# Side-chain changes in a minibinder against a GatB/YqeY domain-containing protein

The target was a GatB/YqeY domain-containing protein from Alphaproteobacteria.

Target sequence: MIRARLSQELKDAMKAKDQARLSTLRLINAAIKDRDIAARSEDNIEGVSDEEIRAIMAKMIKQRRDSAQAYDEAGRIELAEAERAEIEVIQSFLPKPLSEADVQKAIEAAIAETGASSIRDMGKIMGVLKAKYAGQMDFGKAGAQVKAALG

Starting binder sequence: GVREMLRELLRFRRLARQVKRNYKEGVFTPRVAHGAALGTLELVGLQMSDPNLDEKDKKWEEMPLDELLDEAEKVADEAVKEVKKLV

Computed backbone of the complex, before any changes:
Amino acid sequence: MIRARLSQELKDAMKAKDQARLSTLRLINAAIKDRDIAARSEDNIEGVSDEEIRAIMAKMIKQRRDSAQAYDEAGRIELAEAERAEIEVIQSFLPKPLSEADVQKAIEAAIAETGASSIRDMGKIMGVLKAKYAGQMDFGKAGAQVKAALG
Amino acid sequence: GVREMLRELLRFRRLARQVKRNYKEGVFTPRVAHGAALGTLELVGLQMSDPNLDEKDKKWEEMPLDELLDEAEKVADEAVKEVKKLV
């Protein structure tokens, strides 16, 4: 589903001559293709799943947020805004970020699903959250919230 | 004021260190590291009212990336040390 949409958006960006959008879409496509090649050597000839593609995109967004912050701090405002424009393109393929209330609900559900009762279970909880919500929450912040919920 | 100057220079020194670290760890591409390092150097020069900033900018633009990252840290650190003497 993400692959088909990405393919269509690549065609549309080429027709529109939208070079900035096209450049970002090509980076997404290249990242997915690199992972497909790695998956093939593990006998997965169909390539990475939509879940794995979302994880790739979440990583791409994090890298660009870090870059944009560095550019802002270095007074390179135009470059920071270019990074943010790329984030918008990548983020358009992901489900909407969860509200803080929905993040809290997701954490409570993950605790219940794993049967977690202590901080020793943190890895299990974070594994569930990352599998379900890649790109929809800040996992650094969520980790602090999980720790607080377990007491 | 001198205290505000020091606060900004400390921020630029932290940024120079962060840019170098992020580049070495693969978080930043060479392009991002280069742009951020140059920006940091220019901000330090402006904060210090460096009369030779234009000539230094030309030198920095031609500098290999690894050297530029080291230069940004060095220049920021020297500026911090210099201004700390005034506080």

All structures and outcomes described here are a model's predictions, and none was verified by measurement.

## Helices 1 and 2 of the binder

The first trial made R11L, R31M and V32R in the starting design, which was predicted to severely impair engagement with the target. Binder Arg31 had formed a salt bridge with target Glu83, Val32 had rested against target Ser67 and Tyr71, and Arg11 had grazed target Glu73. The variant could not be placed reliably on the target. Losing a charge pair and crowding arginine into a valine's space were both plausible causes, but the trial could not separate them. The starting design remained the current lead.

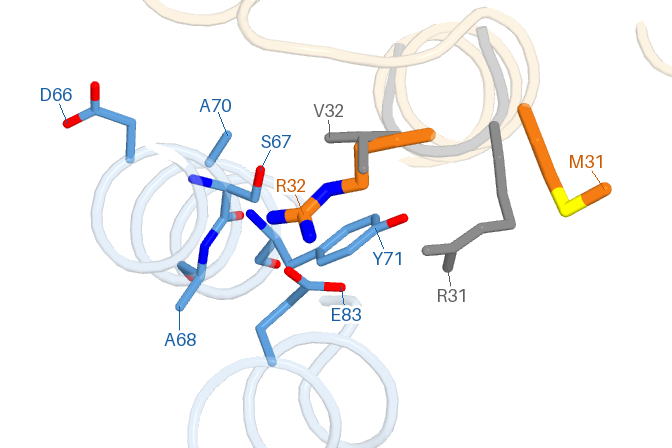
V32R and R31M, laid onto the earlier design's pose near target Ser67, Tyr71 and Glu83, with old side chains gray, new ones orange and target residues blue. Each close-up shows one of several predicted models, with close polar atoms joined by dashes; only those that persist from model to model count as bonds in the text.

For predicted binding to the target, A36V was highly beneficial. On binder helix 2, Ala36 had only just reached target Ala70, Tyr71 and Ala74, whereas valine sat firmly against Ala70 and Tyr71. Its two extra methyl groups probably filled a gap over this nonpolar patch. The variant became the current lead.

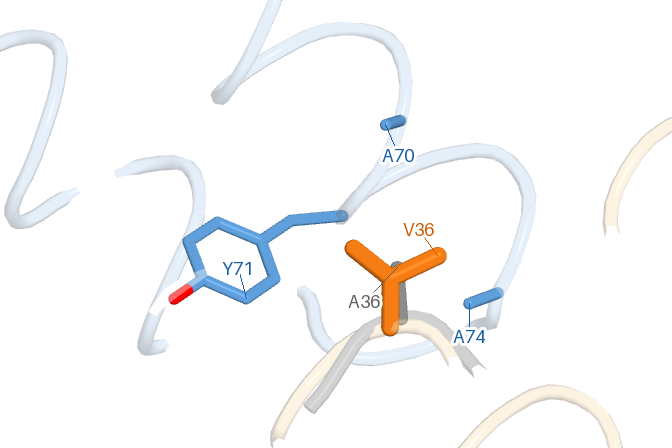
A36V beside target Ala70, Tyr71 and Ala74.

The next change was Q18R, and the computed verdict was roughly neutral for binding. On binder helix 1, the faint contact of Gln18 with target Glu73 became a salt bridge. Exposed charge pairs often yield little, because both partners give up water and freedom of movement to meet, and that may have applied here. The change was not kept from this trial.

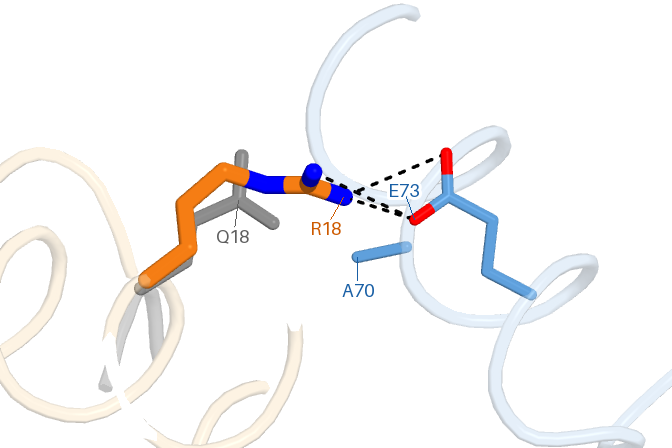
Q18R with target Ala70 and Glu73.

As far as modelled binding went, L15Y was detrimental. Leu15, on binder helix 1, had lain against target Glu73 and Ala74, but tyrosine kept only Glu73. Binder Arg11 also lost its hydrogen bond to the backbone of target Glu73, and binder Phe28 lost its contact with target Asp66. The larger, rigid ring may have shifted its neighbours out of place. Leu15 stayed.

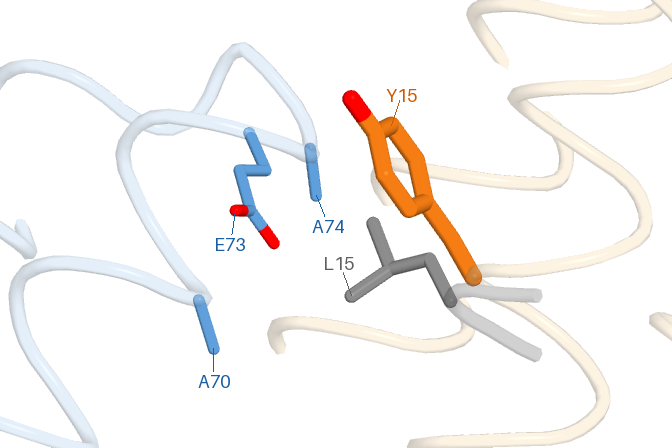
L15Y facing target Ala70, Glu73 and Ala74.

Predicted affinity following F12L, Q18R and D57M together turned out higher. Binder Arg18 again paired with target Glu73, and Leu12, also on helix 1, brushed that glutamate where Phe12 had made no lasting contact. Position 57, on binder helix 3, had no steady partner on the target before or after. Since Q18R alone had made little difference, the gain presumably involved the other changes or the combination, although the contacts did not show how. All three were carried forward in the current lead.

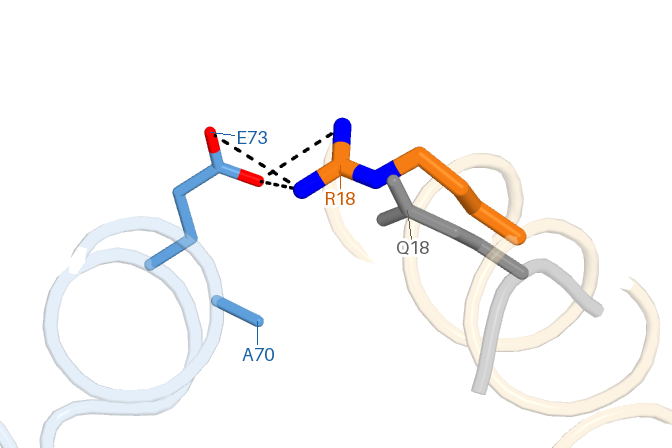
Q18R, one of this trial's changes, near target Ala70 and Glu73.

Applied to this lead, R11I was predicted to be detrimental to binding. Arg11, on binder helix 1, had donated a hydrogen bond to the backbone of target Glu73. Isoleucine, shorter and without a side-chain donor, held no steady contact. Binder Leu15 gained contact with target Ala70, and binder Phe28 with target Ser67, but these apparently did not make up for the loss. Arg11 was retained.

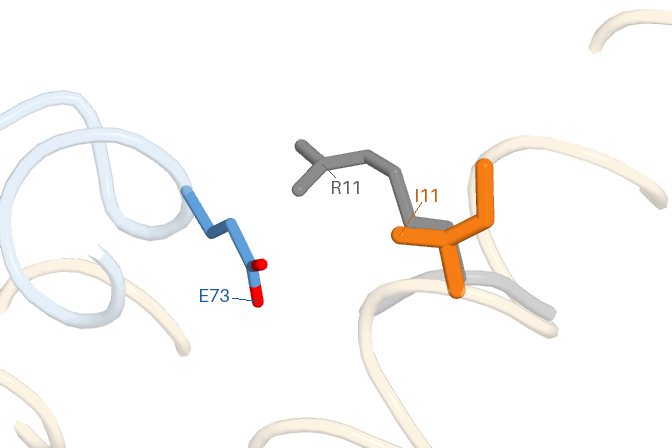
R11I next to target Glu73.

## Binder helix 2 opposite target Tyr71

When the binder took on V36M, its modelled engagement with the target was greatly impaired. Binder Val36 had fitted against target Ala70 and Tyr71, and with methionine no dependable bound arrangement emerged. Methionine is also nonpolar, so its greater length and flexibility were the likelier problems in what seemed a shallow space. The lead kept valine.

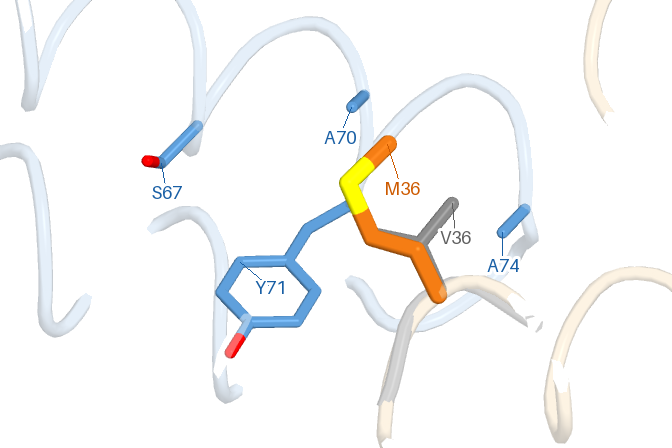
V36M, laid onto the earlier design's pose, with target Ser67, Ala70, Tyr71 and Ala74.

For computed binding, V36G was very harmful. Glycine removed the binder side chain that had met target Ala70 and Tyr71, and the binder's placement became uncertain. The change probably left a hollow at the interface, and it may also have loosened helix 2, since glycine favors helices poorly. It was dropped.

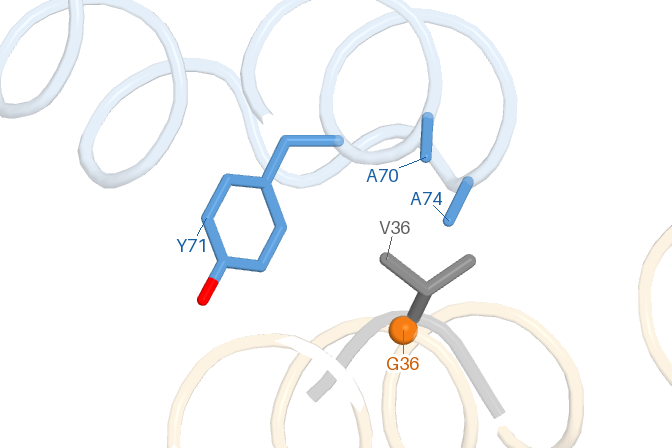
V36G opposite target Ala70, Tyr71 and Ala74.

On V32I, the model's verdict was destabilizing for binding. Both valine and isoleucine at this helix 2 position leaned on target Ser67 and Tyr71, so the contacts alone did not explain the result. One possibility was that the site was already full and an extra carbon strained the fit. Binder Val32 stayed.

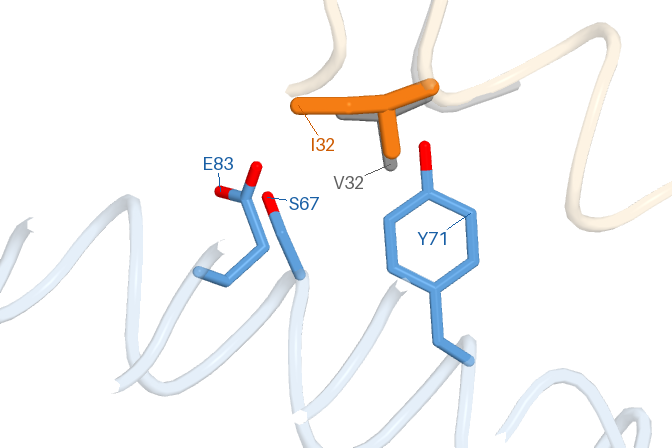
V32I with target Ser67, Tyr71 and Glu83.

As far as predicted binding went, V36F was strongly detrimental. The close fit of binder Val36 against target Ala70 and Tyr71 gave way to a complex that could not be modelled with confidence. An aromatic ring can be a good neighbour for tyrosine, but only where there is room, and here it probably held the helices apart. The current lead was unchanged.

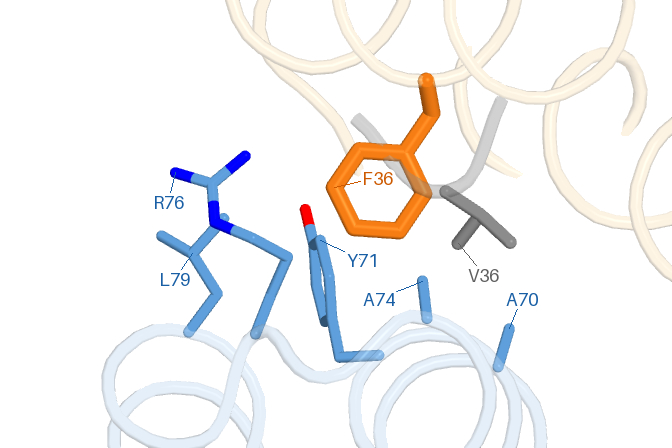
V36F among target Ala70, Tyr71, Ala74, Arg76 and Leu79.

## Around target Glu73, Ser67 and Arg76

Expected affinity following R11E, R18W and L38F came out far lower. Binder Arg11 had bonded to the backbone of target Glu73, Arg18 had paired with its side chain, and Leu38 on helix 2 had skimmed target Arg76. The variant had no convincing position on the target. Removing both arginines and placing a negative charge near Glu73 could well have been costly, though no single change could be blamed. None was kept.

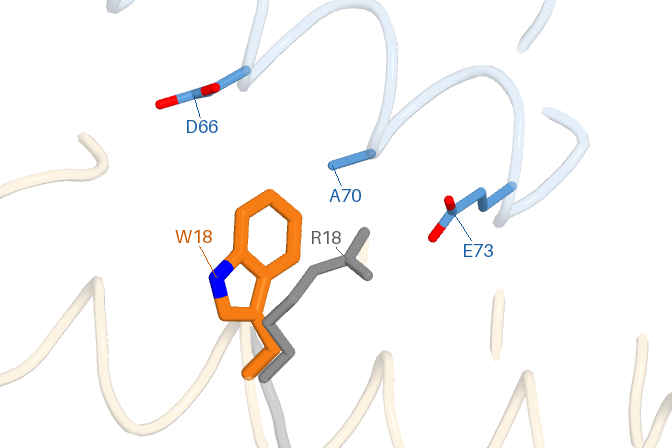
R18W near target Asp66, Ala70 and Glu73.

Applied to the current lead, V32S was predicted to weaken binding. Binder Ser32 made a hydrogen bond to target Ser67 in place of valine's packing against Ser67 and Tyr71. Elsewhere, the backbone of binder Gly26 bonded to target Gln63, binder Val27 settled against target Asp66, and binder Arg31 came close to the like charge of target Arg64. The new contacts seemingly did not repay the lost nonpolar packing and the possible repulsion, and Val32 was retained.

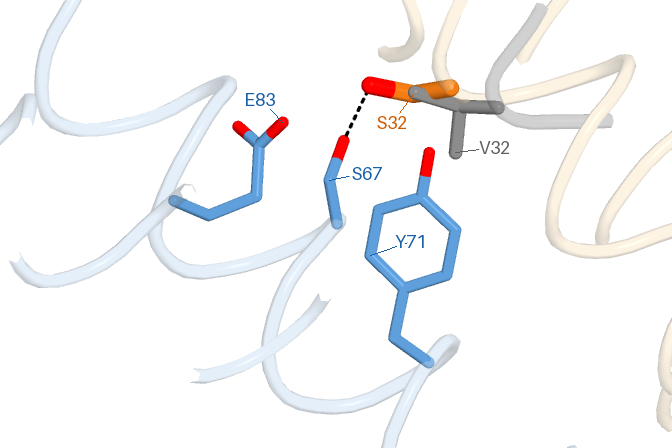
V32S beside target Ser67, Tyr71 and Glu83.

Once the binder took on G35Q, G39E and L43Q, all on helix 2, its predicted engagement was severely impaired. The backbone of binder Gly35 had formed a hydrogen bond with target Arg76, Gly39 had lightly met target Ala74 and Arg76, and Leu43 had covered Ala74. Afterwards, no trustworthy complex was obtained. The glycines may have allowed a close approach that longer side chains blocked, and glutamine may have suited Ala74 less well than leucine did. These effects were not tested separately, and all three changes were set aside.

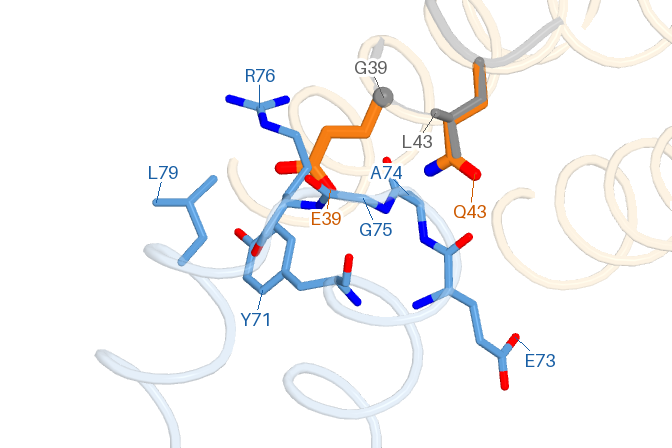
L43Q and G39E, laid onto the earlier design's pose, near target Ala74, Gly75 and Arg76.

## The binder's loop and the helices after it

For modelled binding to the target, V27W was beneficial. In the loop between binder helices 1 and 2, Val27 had made only glancing contact with target Gln63 and Asp66. Tryptophan spread across target Lys59, Lys62 and Gln63 and formed a hydrogen bond with Asp66. This surface probably suited it because a broad indole ring can lie on the carbon stems of long polar side chains while offering an NH donor. Binder Leu15 also gained contact with target Ala70, and binder Phe28 with target Ser67. The variant became the current lead.

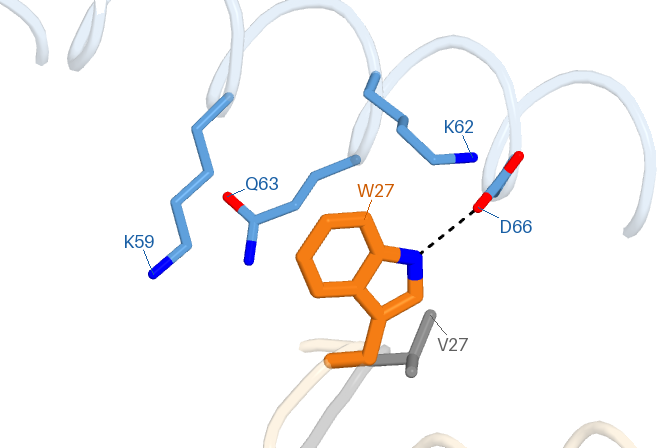
V27W with target Lys59, Lys62, Gln63 and Asp66.

For K81E, the predicted verdict was about neutral for binding. Position 81 lay on binder helix 4, where neither lysine nor glutamate made steady contact with the target. That separation probably explained why even a charge reversal mattered so little. The lead kept Lys81.

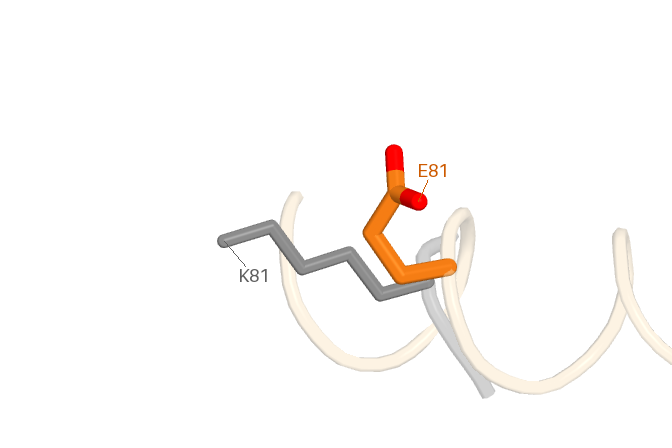
K81E, with no target residue close enough to be drawn.

As far as computed binding went, V36L was detrimental. Binder Leu36 still met target Ala70 and Tyr71, as valine had, so no lost partner accounted for the decline. Read alongside the other substitutions here, it suggested that leucine could be accommodated but reached a little too far, while compact valine matched the space. Val36 stayed.

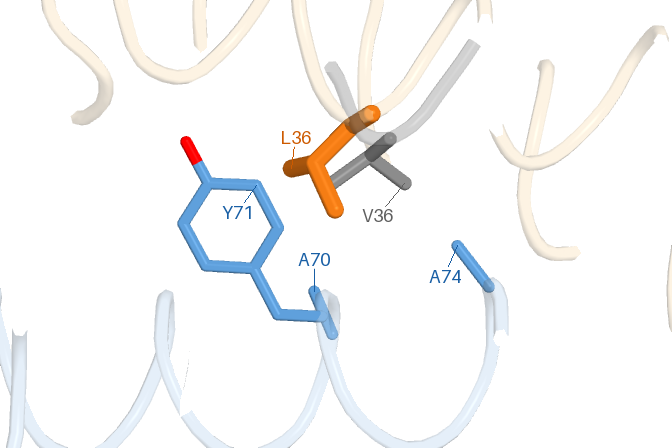
V36L facing target Ala70, Tyr71 and Ala74.

Predicted affinity following E42A turned out essentially unchanged. Glu42, on binder helix 2, had been only marginally in touch with target Arg76, and alanine had no steady contact at all. Although the charges were opposite, they had not formed a settled salt bridge, so there was probably little to lose. The change was not carried forward.

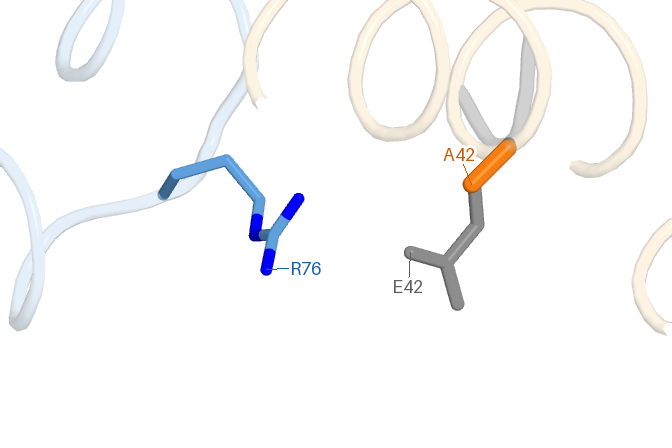
E42A near target Arg76.

Applied to this binder, F28Q was predicted to be highly detrimental to binding. Phe28, in the binder's loop, had lain across target Asp66, Ser67 and Ala70, and glutamine replaced that packing with a hydrogen bond to Ser67. Binder Leu15 also lost contact with target Ala70, and binder Trp27 with target Lys59 and Lys62. The phenyl ring therefore seemed both to cover the target helix and to hold nearby binder residues in position. Phe28 was retained.

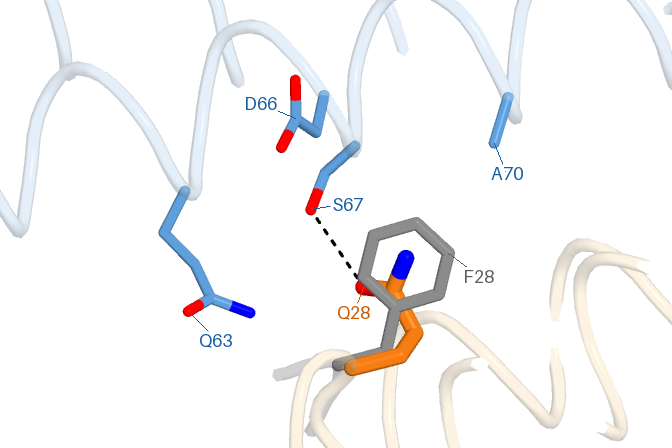
F28Q with target Gln63, Asp66, Ser67 and Ala70.

## The interface as a whole

The best design overall carried F12L, Q18R, V27W, A36V and D57M, and it was predicted to bind far better than the starting design.

Final binder sequence: GVREMLRELLRLRRLARRVKRNYKEGWFTPRVAHGVALGTLELVGLQMSDPNLDEKMKKWEEMPLDELLDEAEKVADEAVKEVKKLV

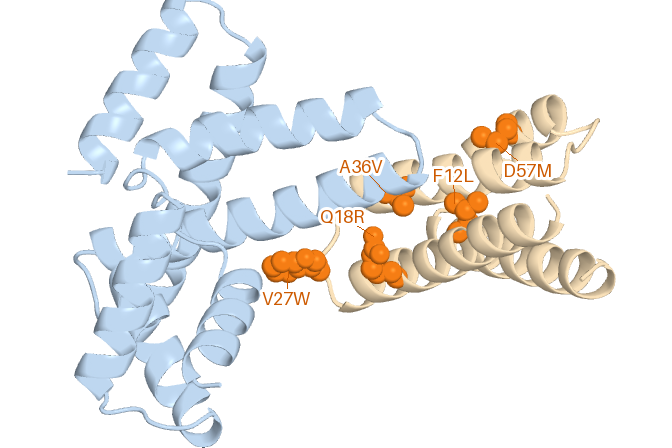
The whole final complex, with the target pale blue, the binder pale orange and the side chains that differ from the start as orange spheres.

The predictions favor a binder that lays closely fitted nonpolar side chains along target Ser67, Ala70, Tyr71 and Ala74. Valine did best at binder positions 32 and 36, where both smaller and larger replacements fared worse. Leucine was preferred to tyrosine at position 15. Binder Leu43 also covered this patch, although it was never changed alone. In the binder's loop, the predictions favor aromatic rings: Phe28 over target Asp66, Ser67 and Ala70, and Trp27 extending the interface to target Lys59, Lys62 and Gln63.

Around this core, the modelled interface sets binder arginines against the target's glutamates. Arg11, bonded to the backbone of target Glu73, had the clearest support. Arg18 paired with Glu73 but brought no clear gain alone, and Arg31 paired with target Glu83 but was only replaced alongside other changes.

The predictions argue against overfilling or emptying the space beside target Tyr71, and against trading nonpolar packing at binder position 28 or 32 for a hydrogen bond to target Ser67. More tentatively, they favor leaving binder Gly35 and Gly39 small. Altering a charge with little or no target contact, as at binder positions 42 and 81, offered no clear predicted benefit.